# Shaping a nanobody against a UPF0102 protein

The target is UPF0102 protein JSR17_00070 from Pseudomonadota, possibly just one domain of it: MFKEPPFSPKPTHLEGKKQSPTQSKGHFAETLALEYLQKNGLKYITRQFSCKMGEIDLIMQDINEVVFVEVRSLTNPQYGEPFETITYGKQRKILRTARYFLHCYPWTNEYSARIDVVSISGNQLNPKITWIPNAFGVE

The starting binder is a nanobody: EVQLVESGGGLVQAGGSLRLSCAASGSISSADFVGWYRQAPGKQRVVVASIHSNGSLNYSNSVKGRFTISRDNAKNTVYLQMNSLKPEDTAVYYCWLFEVDADDYWGQGTQVTVSS

Predicted complex (target, then binder):
């Protein structure tokens, strides 16, 4: 469905073959989020999209919308497990990176766009997934 | 902050040509994108053509083969050569520059009117 972008930002790759425990948890959470969103009807576009400003964990399509997804893994055993506010600085990085994506792929001009958050908490055998559509404004 | 000033718009008969220019107040070679958008009356502003910092070019399907985007980094100028113009090309044309770690910058627009 989607063709290779005419503009290819340099991908950010880790050259090593081993991942830290934190990176392994992040990839697991992203996989769960991806599967959950696909089960709910969203179509996969790409993942780990990055530019000099930041990174987007998942990019999905919901009918006529491009959906930029921030995946959070909440393993805090205390009250802090809920969705602590994403800092304004982090929100700006996500927003600018999303706009960069939209410019890289002009076909997106026919689509609206939104930013969702998917939070994954609990243990790996019984994860709790919370999906917050339109978590912060694209305005 | 980058300021963009378009020129070269006007009235032209269908089948004719126009060349738009956009002078930038700063370097365009470091921008992530430079390009042209257009907005027809009552419609949304849409991309016409763009140049990525790596030199890749992109054109909307409606202008491929008729329009050519180019730039002169030494003059900080972006050009749009418009050939085989059609009444559907009538719009305000905006020069555009995008820096992912800063902002979008837009010119004031220049009117292009193609008469049948």
């Amino acid at each position: 469905m989607f063709k290779e972008p005419p503009f290819s930002p340099k991908p950010t790759h880790l050259e090593g073959k081993k991942q830290s425990p934190t990176q392994s948890k992040g990839h697991f959470a992203e996989t769960l989020a991806l599967e959950y969103l696909q089960k709910n009807g969203l179509k996969y576009i790409t993942r780990q999209f990055s530019c000099k400003m930041g990174e987007i964990d998942l990019i999905m399509q919901d009918i006529n919308e491009v959906v930029f997804v921030e995946v959070r893994s909440l393993t805090n055993p205390q009250y802090g497990e809920p969705f602590e506010t994403i800092t304004y600085g982090k929100q700006r990085k996500i927003l600018r990176t999303a706009r960069y994506f939209l410019h890289c792929y002009p076909w997106t001009n026919e689509y609206s766009a939104r930013i969702d958050v998917v939070s994954i908490s609990g243990n790996q055998l019984n994860p709790k997934i919370t999906w917050i559509p339109n978590a912060f404004g694209v305005e | 902050e980058v300021q963009l000033v378009e020129s070269g718009g006007g009235l032209v008969q269908a089948g004719g040509s126009l060349r738009l220019s956009c002078a930038a107040s700063g370097s365009i070679s470091s921008a992530d994108f430079v390009g042209w958008y257009r907005q027809a009356p009552g419609k949304q502003r849409v991309v016409v053509a763009s140049i990525h910092s790596n030199g890749s070019l992109n054109y909307s399907n409606s202008v491929k083969g008729r329009f050519t985007i180019s730039r002169d980094n030494a003059k900080n100028t972006v050009y749009l050569q418009m050939n085989s113009l059609k009444p559907e090309d009538t719009a305000v044309y905006y020069c555009w520059l995008f820096e992912v770690d800063a902002d979008d910058y837009w010119g004031q627009g220049t009117q292009v009117t193609v008469s049948s």

The site centers on a helical stretch of the target bearing Arg92, Arg96, Arg99, Tyr100 and His103, flanked by the target's Cys51, Lys52 and Met53 and its loop around Phe7. Below, target residues are always marked as such, and the rest are the binder's, numbered sequentially rather than by an antibody scheme. All structures here are models, so every effect on binding is a prediction, not a measurement.

## The CDR3 tip and CDR2

How does predicted binding shift, if at all, with Ser56Asn + Val100Ile + Asp101Glu? Ser56 touches target Phe7, Asp101 rests on target Lys52, and Val100 nestles among the target's Cys51, Lys52, Met53, Arg96 and Tyr100.

It hardly shifts, so the starting design remains the running best. Ile100 keeps valine's contacts, Glu101 reaches target Met53, Val47 meets target Asn109, and Asp103 pairs with target Arg92. Meanwhile, position 56 lets go and Asp32 leaves target Tyr100, so gains and losses may cancel.

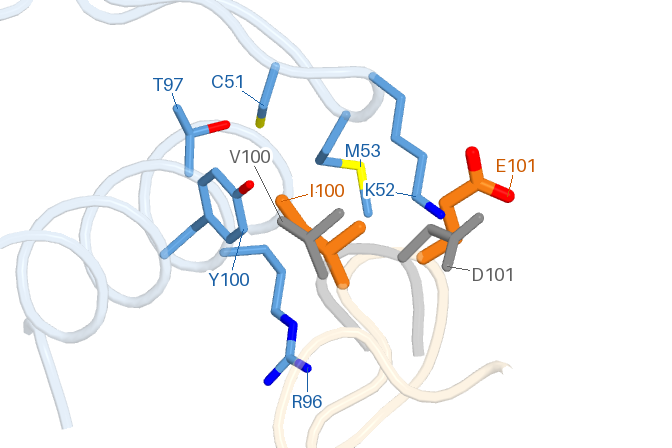
Val100Ile and Asp101Glu near target Lys52, Met53 and Tyr100, with old side chains gray, new ones orange and target residues blue. Each close-up shows one of several predicted models, with close polar atoms joined by dashes; the discussion ignores those that don't recur across predictions.

Is Val100Ile + Asp101Asn + Asp103Ile expected to bind more tightly or more loosely than the running best? Besides the positions beside target Lys52, it alters Asp103, whose backbone hydrogen-bonds to target Arg96.

Far more loosely, with no reliable binding mode. Stripping acids from a loop facing lysine and arginines probably weakens its attraction.

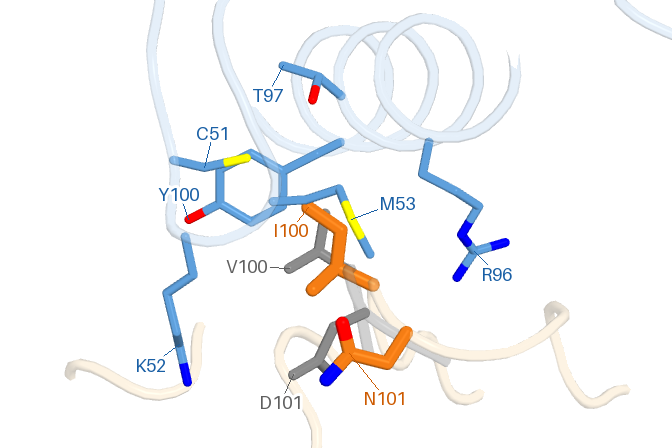
Val100Ile and Asp101Asn near target Lys52, Met53 and Arg96.

Would His52Met + Asn54Thr + Ala102Tyr count as affinity-maturing in the model? His52 touches target Phe7 and hydrogen-bonds to target Tyr100, Asn54 grazes that Phe7, and Ala102's backbone bonds to target Arg92.

No, predicted affinity erodes sharply, and the placement becomes uncertain. Methionine cannot reproduce histidine's hydrogen bond, though the bulky tyrosine could also be responsible.

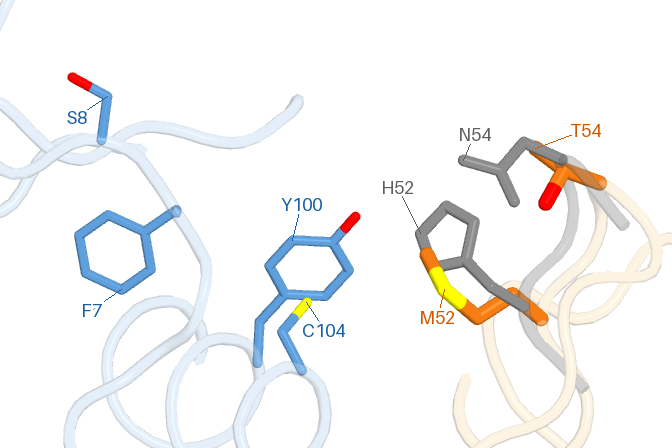
His52Met and Asn54Thr near target Phe7 and Tyr100.

## Along the target's helix

Which way does modeled binding move with Phe98Trp + Glu99Asp + Asp104Gly? Phe98 lies against the target's Arg96, Arg99, Tyr100 and His103. Glu99's backbone bonds to target Arg96, and Asp104 forms salt bridges with target Arg96 and Arg99.

Steeply downward, leaving no dependable complex. Glycine gives up the charge pairing, and tryptophan may be too large here.

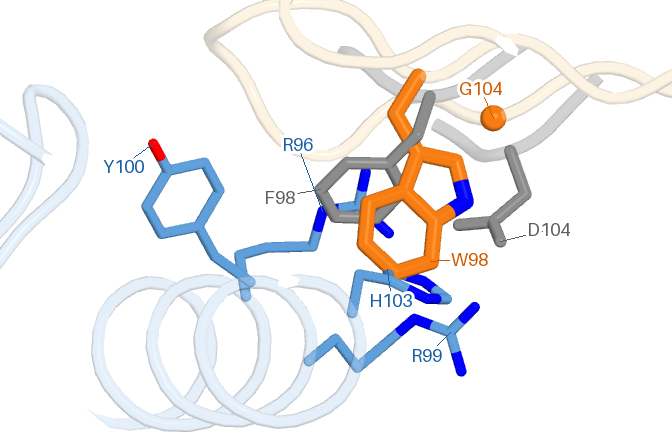
Phe98Trp and Asp104Gly overlaid on the earlier pose, near target Arg96, Arg99 and His103.

Should Asn58Glu + Asp104Thr tighten or loosen the predicted grip? Asn58 rests on target Pro106, while Asp104 holds the target's arginines.

It loosens greatly, and the model cannot place the binder convincingly. Losing Asp104's charge is a plausible cause, as is putting an acid beside a nonpolar proline.

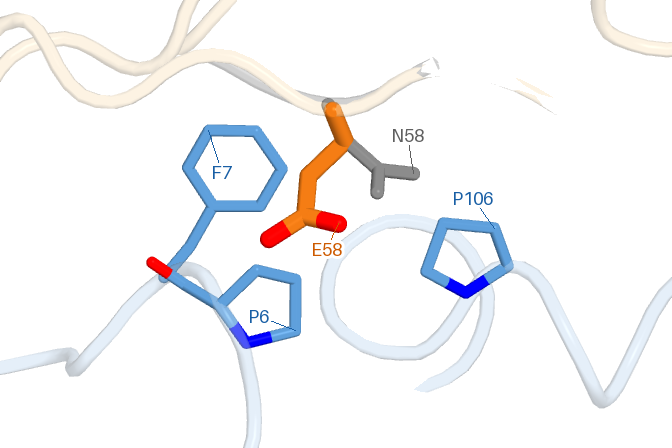
Asn58Glu overlaid on the earlier pose, near target Phe7 and Pro106.

Does Asp101Gly + Ala102Tyr mature predicted affinity? The original residues meet target Lys52 and Arg92, respectively.

No, it erodes badly, with no trustworthy pose. A flexible glycine beside a large ring may disturb the turn that presents CDR3's backbone to the helix.

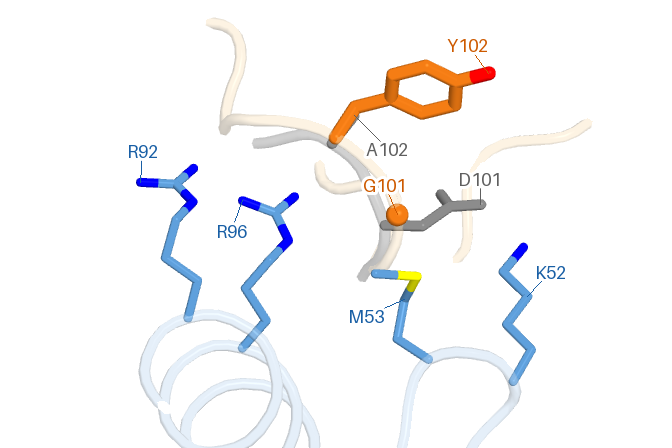
Asp101Gly and Ala102Tyr near target Lys52 and Arg92.

What happens to computed binding with Ser30Arg + Trp96Glu + Phe98Ile? Ser30 only brushes target Lys52, while Trp96 and Phe98 both lean on target His103.

It falls a long way, and no clear docking emerges. Removing both rings probably costs the broad surface that covers the helix.

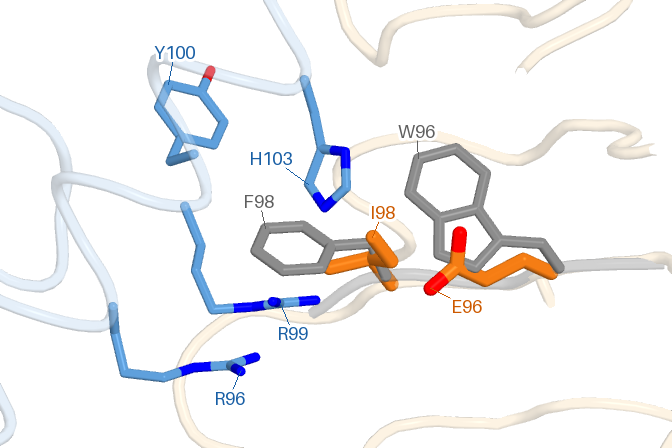
Phe98Ile and Trp96Glu overlaid on the earlier pose, near target Tyr100 and His103.

Is the Asp32Glu + Ile51Trp + Phe98Leu mutant predicted to hold more tightly or more loosely? Asp32 pairs with target Lys52 and touches target Tyr100, Ile51 has no lasting target contact, and Phe98 covers the helix.

Much more loosely, without a settled pose. Leucine lacks phenylalanine's flat face, but tryptophan at 51 could also strain the nanobody's fold.

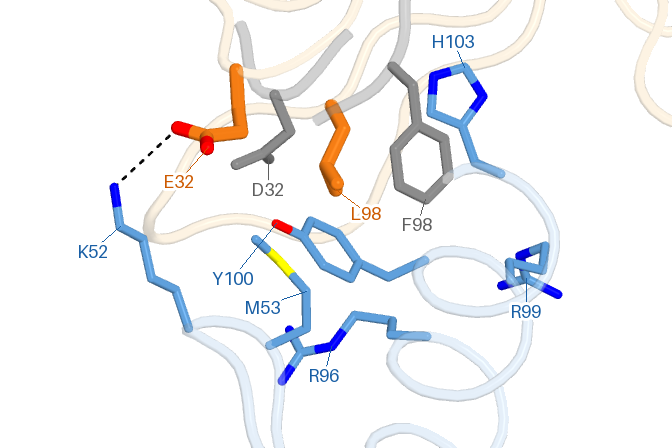
Phe98Leu and Asp32Glu near target Lys52, Arg96 and Tyr100.

Would the model call Phe98Met + Val100Ile affinity-maturing? Both original side chains press on target Arg96 and Tyr100.

No, expected affinity drops heavily, and the pose is unresolved. Ile100 was tolerated in the first mutant, so suspicion falls on trading a rigid ring for flexible methionine.

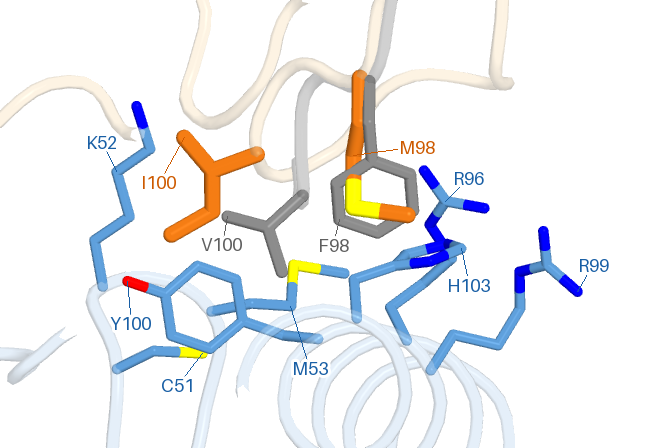
Val100Ile and Phe98Met overlaid on the earlier pose, near target Met53, Arg96 and Tyr100.

## Around target Tyr100

Does His52Arg + Val100Ile shift predicted binding? His52 hydrogen-bonds to target Tyr100, and Val100 packs against that same ring.

It shifts downward, and the binder repositions. Arg52 merely grazes target Cys104, Ile100 loses target Lys52 and Arg96, Asp32 loses its partners, and Phe98 leaves target Arg99. New contacts from Tyr37 to target His103 and Gln44 to target Ala113 do not compensate. Arginine probably fits histidine's spot poorly.

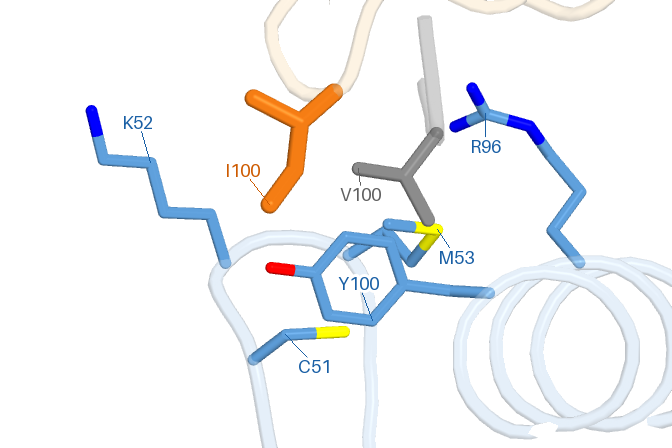
Val100Ile near target Cys51, Met53 and Tyr100.

Would Phe98Leu + Val100Ile bind more tightly or more loosely in the model? Again, both original residues contact target Arg96 and Tyr100.

Far more loosely, with no credible placement. Like the methionine mutant, this suggests that hydrophobicity alone is not enough at 98.

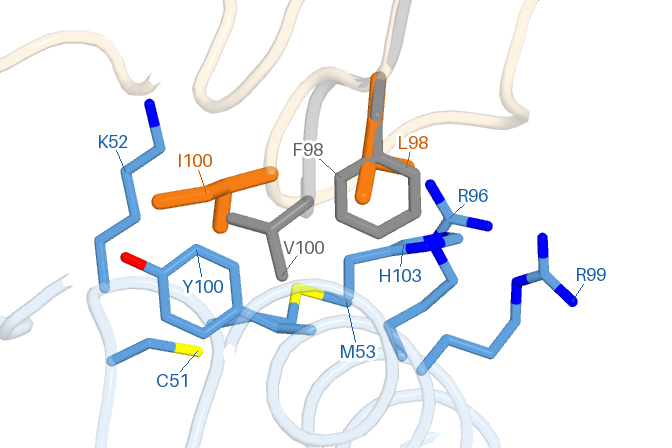
Val100Ile and Phe98Leu overlaid on the earlier pose, near target Arg96, Arg99 and Tyr100.

Is Asn58Phe + Val100Tyr + Asp104Lys predicted to mature affinity? Asn58 touches target Pro106, Val100 sits between target Met53 and Tyr100, and Asp104 pairs with target Arg96 and Arg99.

No, it erodes severely, and the complex is ill-defined. Lysine likely repels those arginines, and tyrosine may overfill valine's niche.

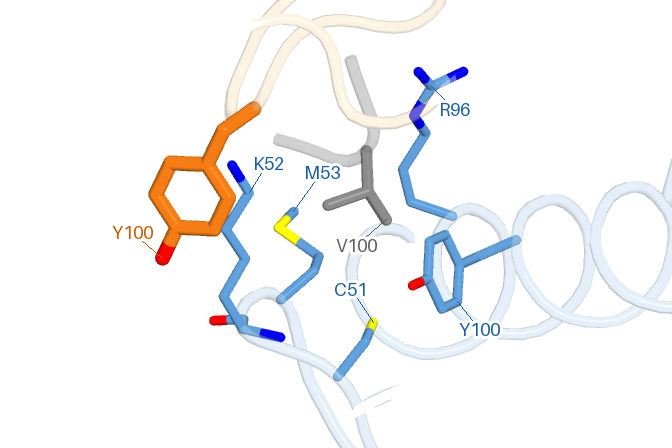
Val100Tyr overlaid on the earlier pose, near target Cys51, Met53 and Tyr100.

Where does computed binding go with His52Leu + Asn58Arg + Glu99Tyr? His52 meets target Phe7 and Tyr100, Asn58 meets target Pro106, and Glu99's backbone meets target Arg96.

Sharply down, with no stable arrangement. The mutant gives up histidine's hydrogen bond and becomes more positive against a basic site, and either could hurt.

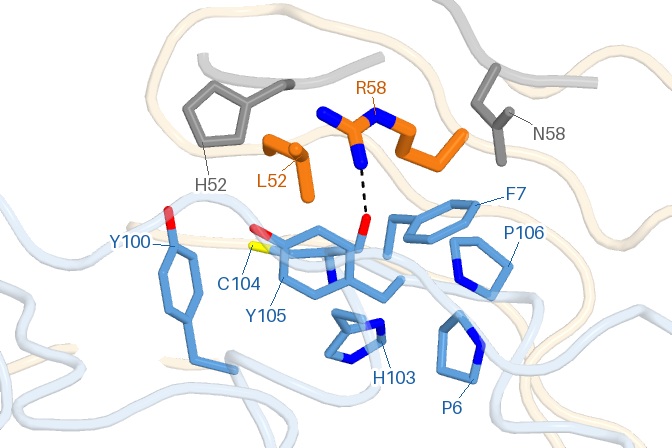
Asn58Arg and His52Leu near target Phe7, Tyr100 and Pro106.

Should we expect tighter or looser binding from Ser30Pro + Val100Ser? Ser30 skims target Lys52, while Val100 is tucked against target Met53 and Tyr100.

The prediction is much looser, and the pose is in doubt. Small, polar serine probably leaves the niche underfilled, although proline might also distort CDR1.

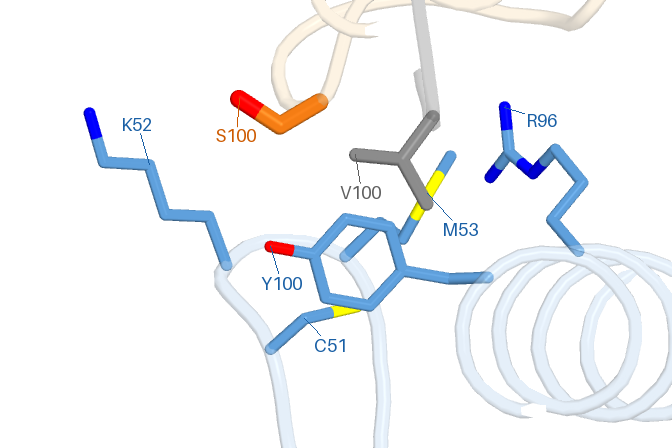
Val100Ser near target Cys51, Met53 and Tyr100.

## The edges at target Arg92 and Phe7

Would Ser56Asn + Asp103Glu qualify as affinity-maturing in the model? Ser56 touches target Phe7, and Asp103's backbone bonds to target Arg96.

Yes, predicted affinity matures, and this becomes the running best. Glu103 trades that backbone bond for a salt bridge to target Arg92, while Asn56 makes no persistent contact. Glutamate's longer reach may be the benefit, but the substitutions are not tested separately.

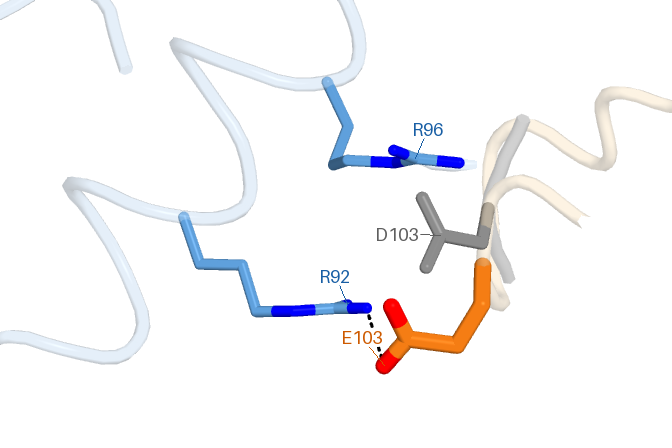
Asp103Glu near target Arg92 and Arg96.

How does modeled binding respond when Ser50Leu + Asn58Trp + Asp101Glu is added? Ser50 has no regular target partner, and Asn58 touches target Pro106. In the running best, Asp101 rests on target Lys52 and Met53 and forms a salt bridge with the lysine.

It moves upward, and this mutant is carried forward as the running best. Leu50 and Trp58 both meet target Phe7, and Trp58 retains target Pro106. Phe33 joins in on that phenylalanine, and His52 contacts target Pro6 and Phe7. Glu101 keeps the packing but not the salt bridge, so burying the target's exposed ring is the likelier explanation.

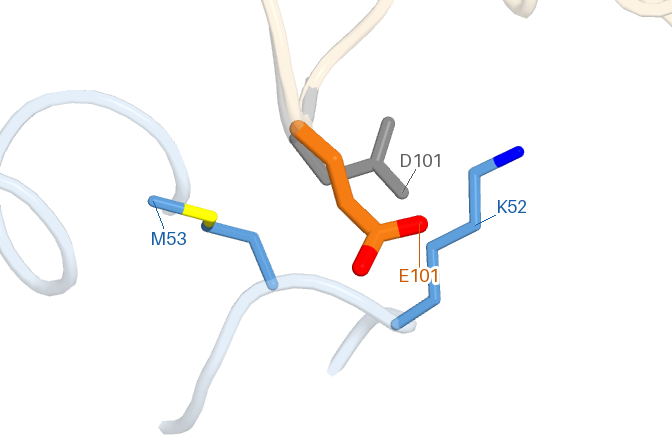
Asp101Glu near target Lys52 and Met53.

## The center of the interface

Is Asp32Tyr + Leu50Gly + Phe98Ser predicted to bind more tightly or more loosely than this running best? Asp32 pairs with target Lys52, Leu50 covers target Phe7, and Phe98 lies on target Arg96, Arg99 and Tyr100.

Far more loosely, with no convincing fit. Removing a charge partner and shrinking nonpolar side chains probably weakens several regions at once.

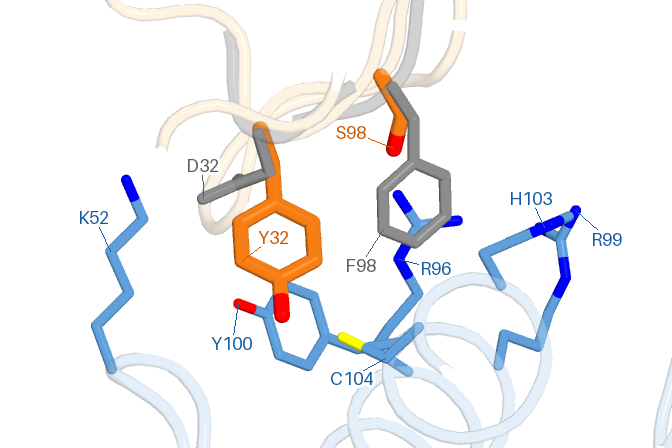
Asp32Tyr and Phe98Ser overlaid on the earlier pose, near target Lys52, Arg99 and Tyr100.

Does the model treat Trp96Ser + Val100Glu + Ala102Tyr as affinity-maturing? Trp96 leans on target His103, Val100 fills its niche by target Met53, and Ala102's backbone bonds to target Arg92.

No, predicted affinity erodes greatly, and the binder finds no definite position. Even on this basic surface, an acid probably suits valine's largely nonpolar niche poorly, though the other substitutions may share the blame.

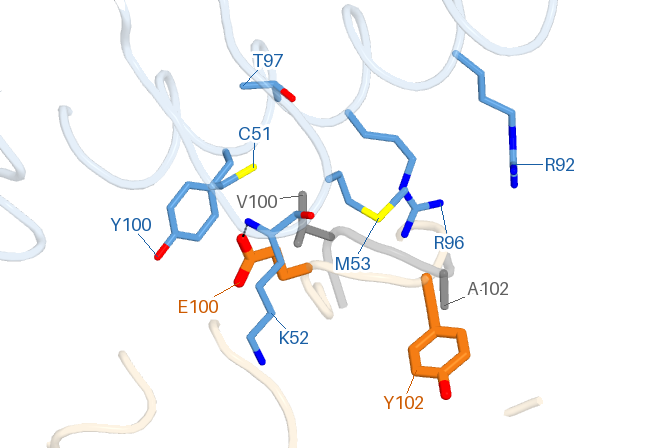
Val100Glu and Ala102Tyr near target Met53, Arg92 and Tyr100.

## What this target wants

The best design overall carries Ser50Leu + Ser56Asn + Asn58Trp + Asp101Glu + Asp103Glu. Its predicted binding is far better than the start's, and its interface is modeled with confidence. In this setting, Asn56 touches target Phe7 and hydrogen-bonds to the backbone of target Pro6.

Its sequence is: EVQLVESGGGLVQAGGSLRLSCAASGSISSADFVGWYRQAPGKQRVVVALIHSNGNLWYSNSVKGRFTISRDNAKNTVYLQMNSLKPEDTAVYYCWLFEVEAEDYWGQGTQVTVSS

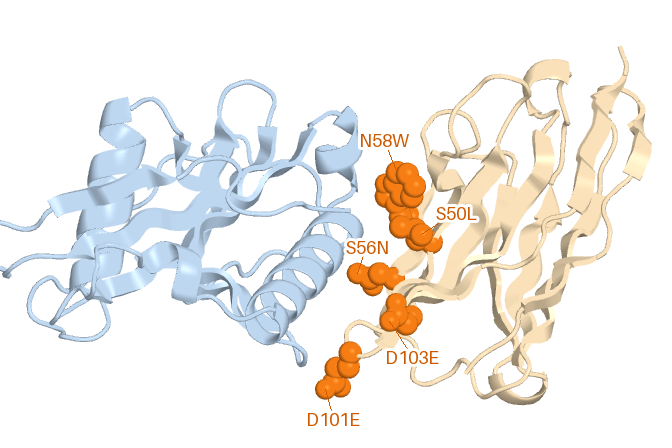
The whole final complex, with the target pale blue, the binder pale orange and side chains that differ from the start as orange spheres.

The predictions favor an aromatic center, with Phe33, Trp96 and Phe98 covering the helix around target Tyr100 and His103, and His52 hydrogen-bonding to that tyrosine. Position 100 suits a compact, branched hydrophobe such as valine. Around this center they favor acids: Asp32 and Glu101 by target Lys52, Glu103 by target Arg92, and Asp104 by target Arg96 and Arg99. At target Phe7 and Pro106, they favor nonpolar bulk from Leu50 and Trp58.

They argue against replacing Phe98 or His52, removing CDR3's acids, placing tyrosine at 102, or putting polar or bulky residues at 100. Since every mutant combines substitutions, each preference is an inference rather than an isolated effect.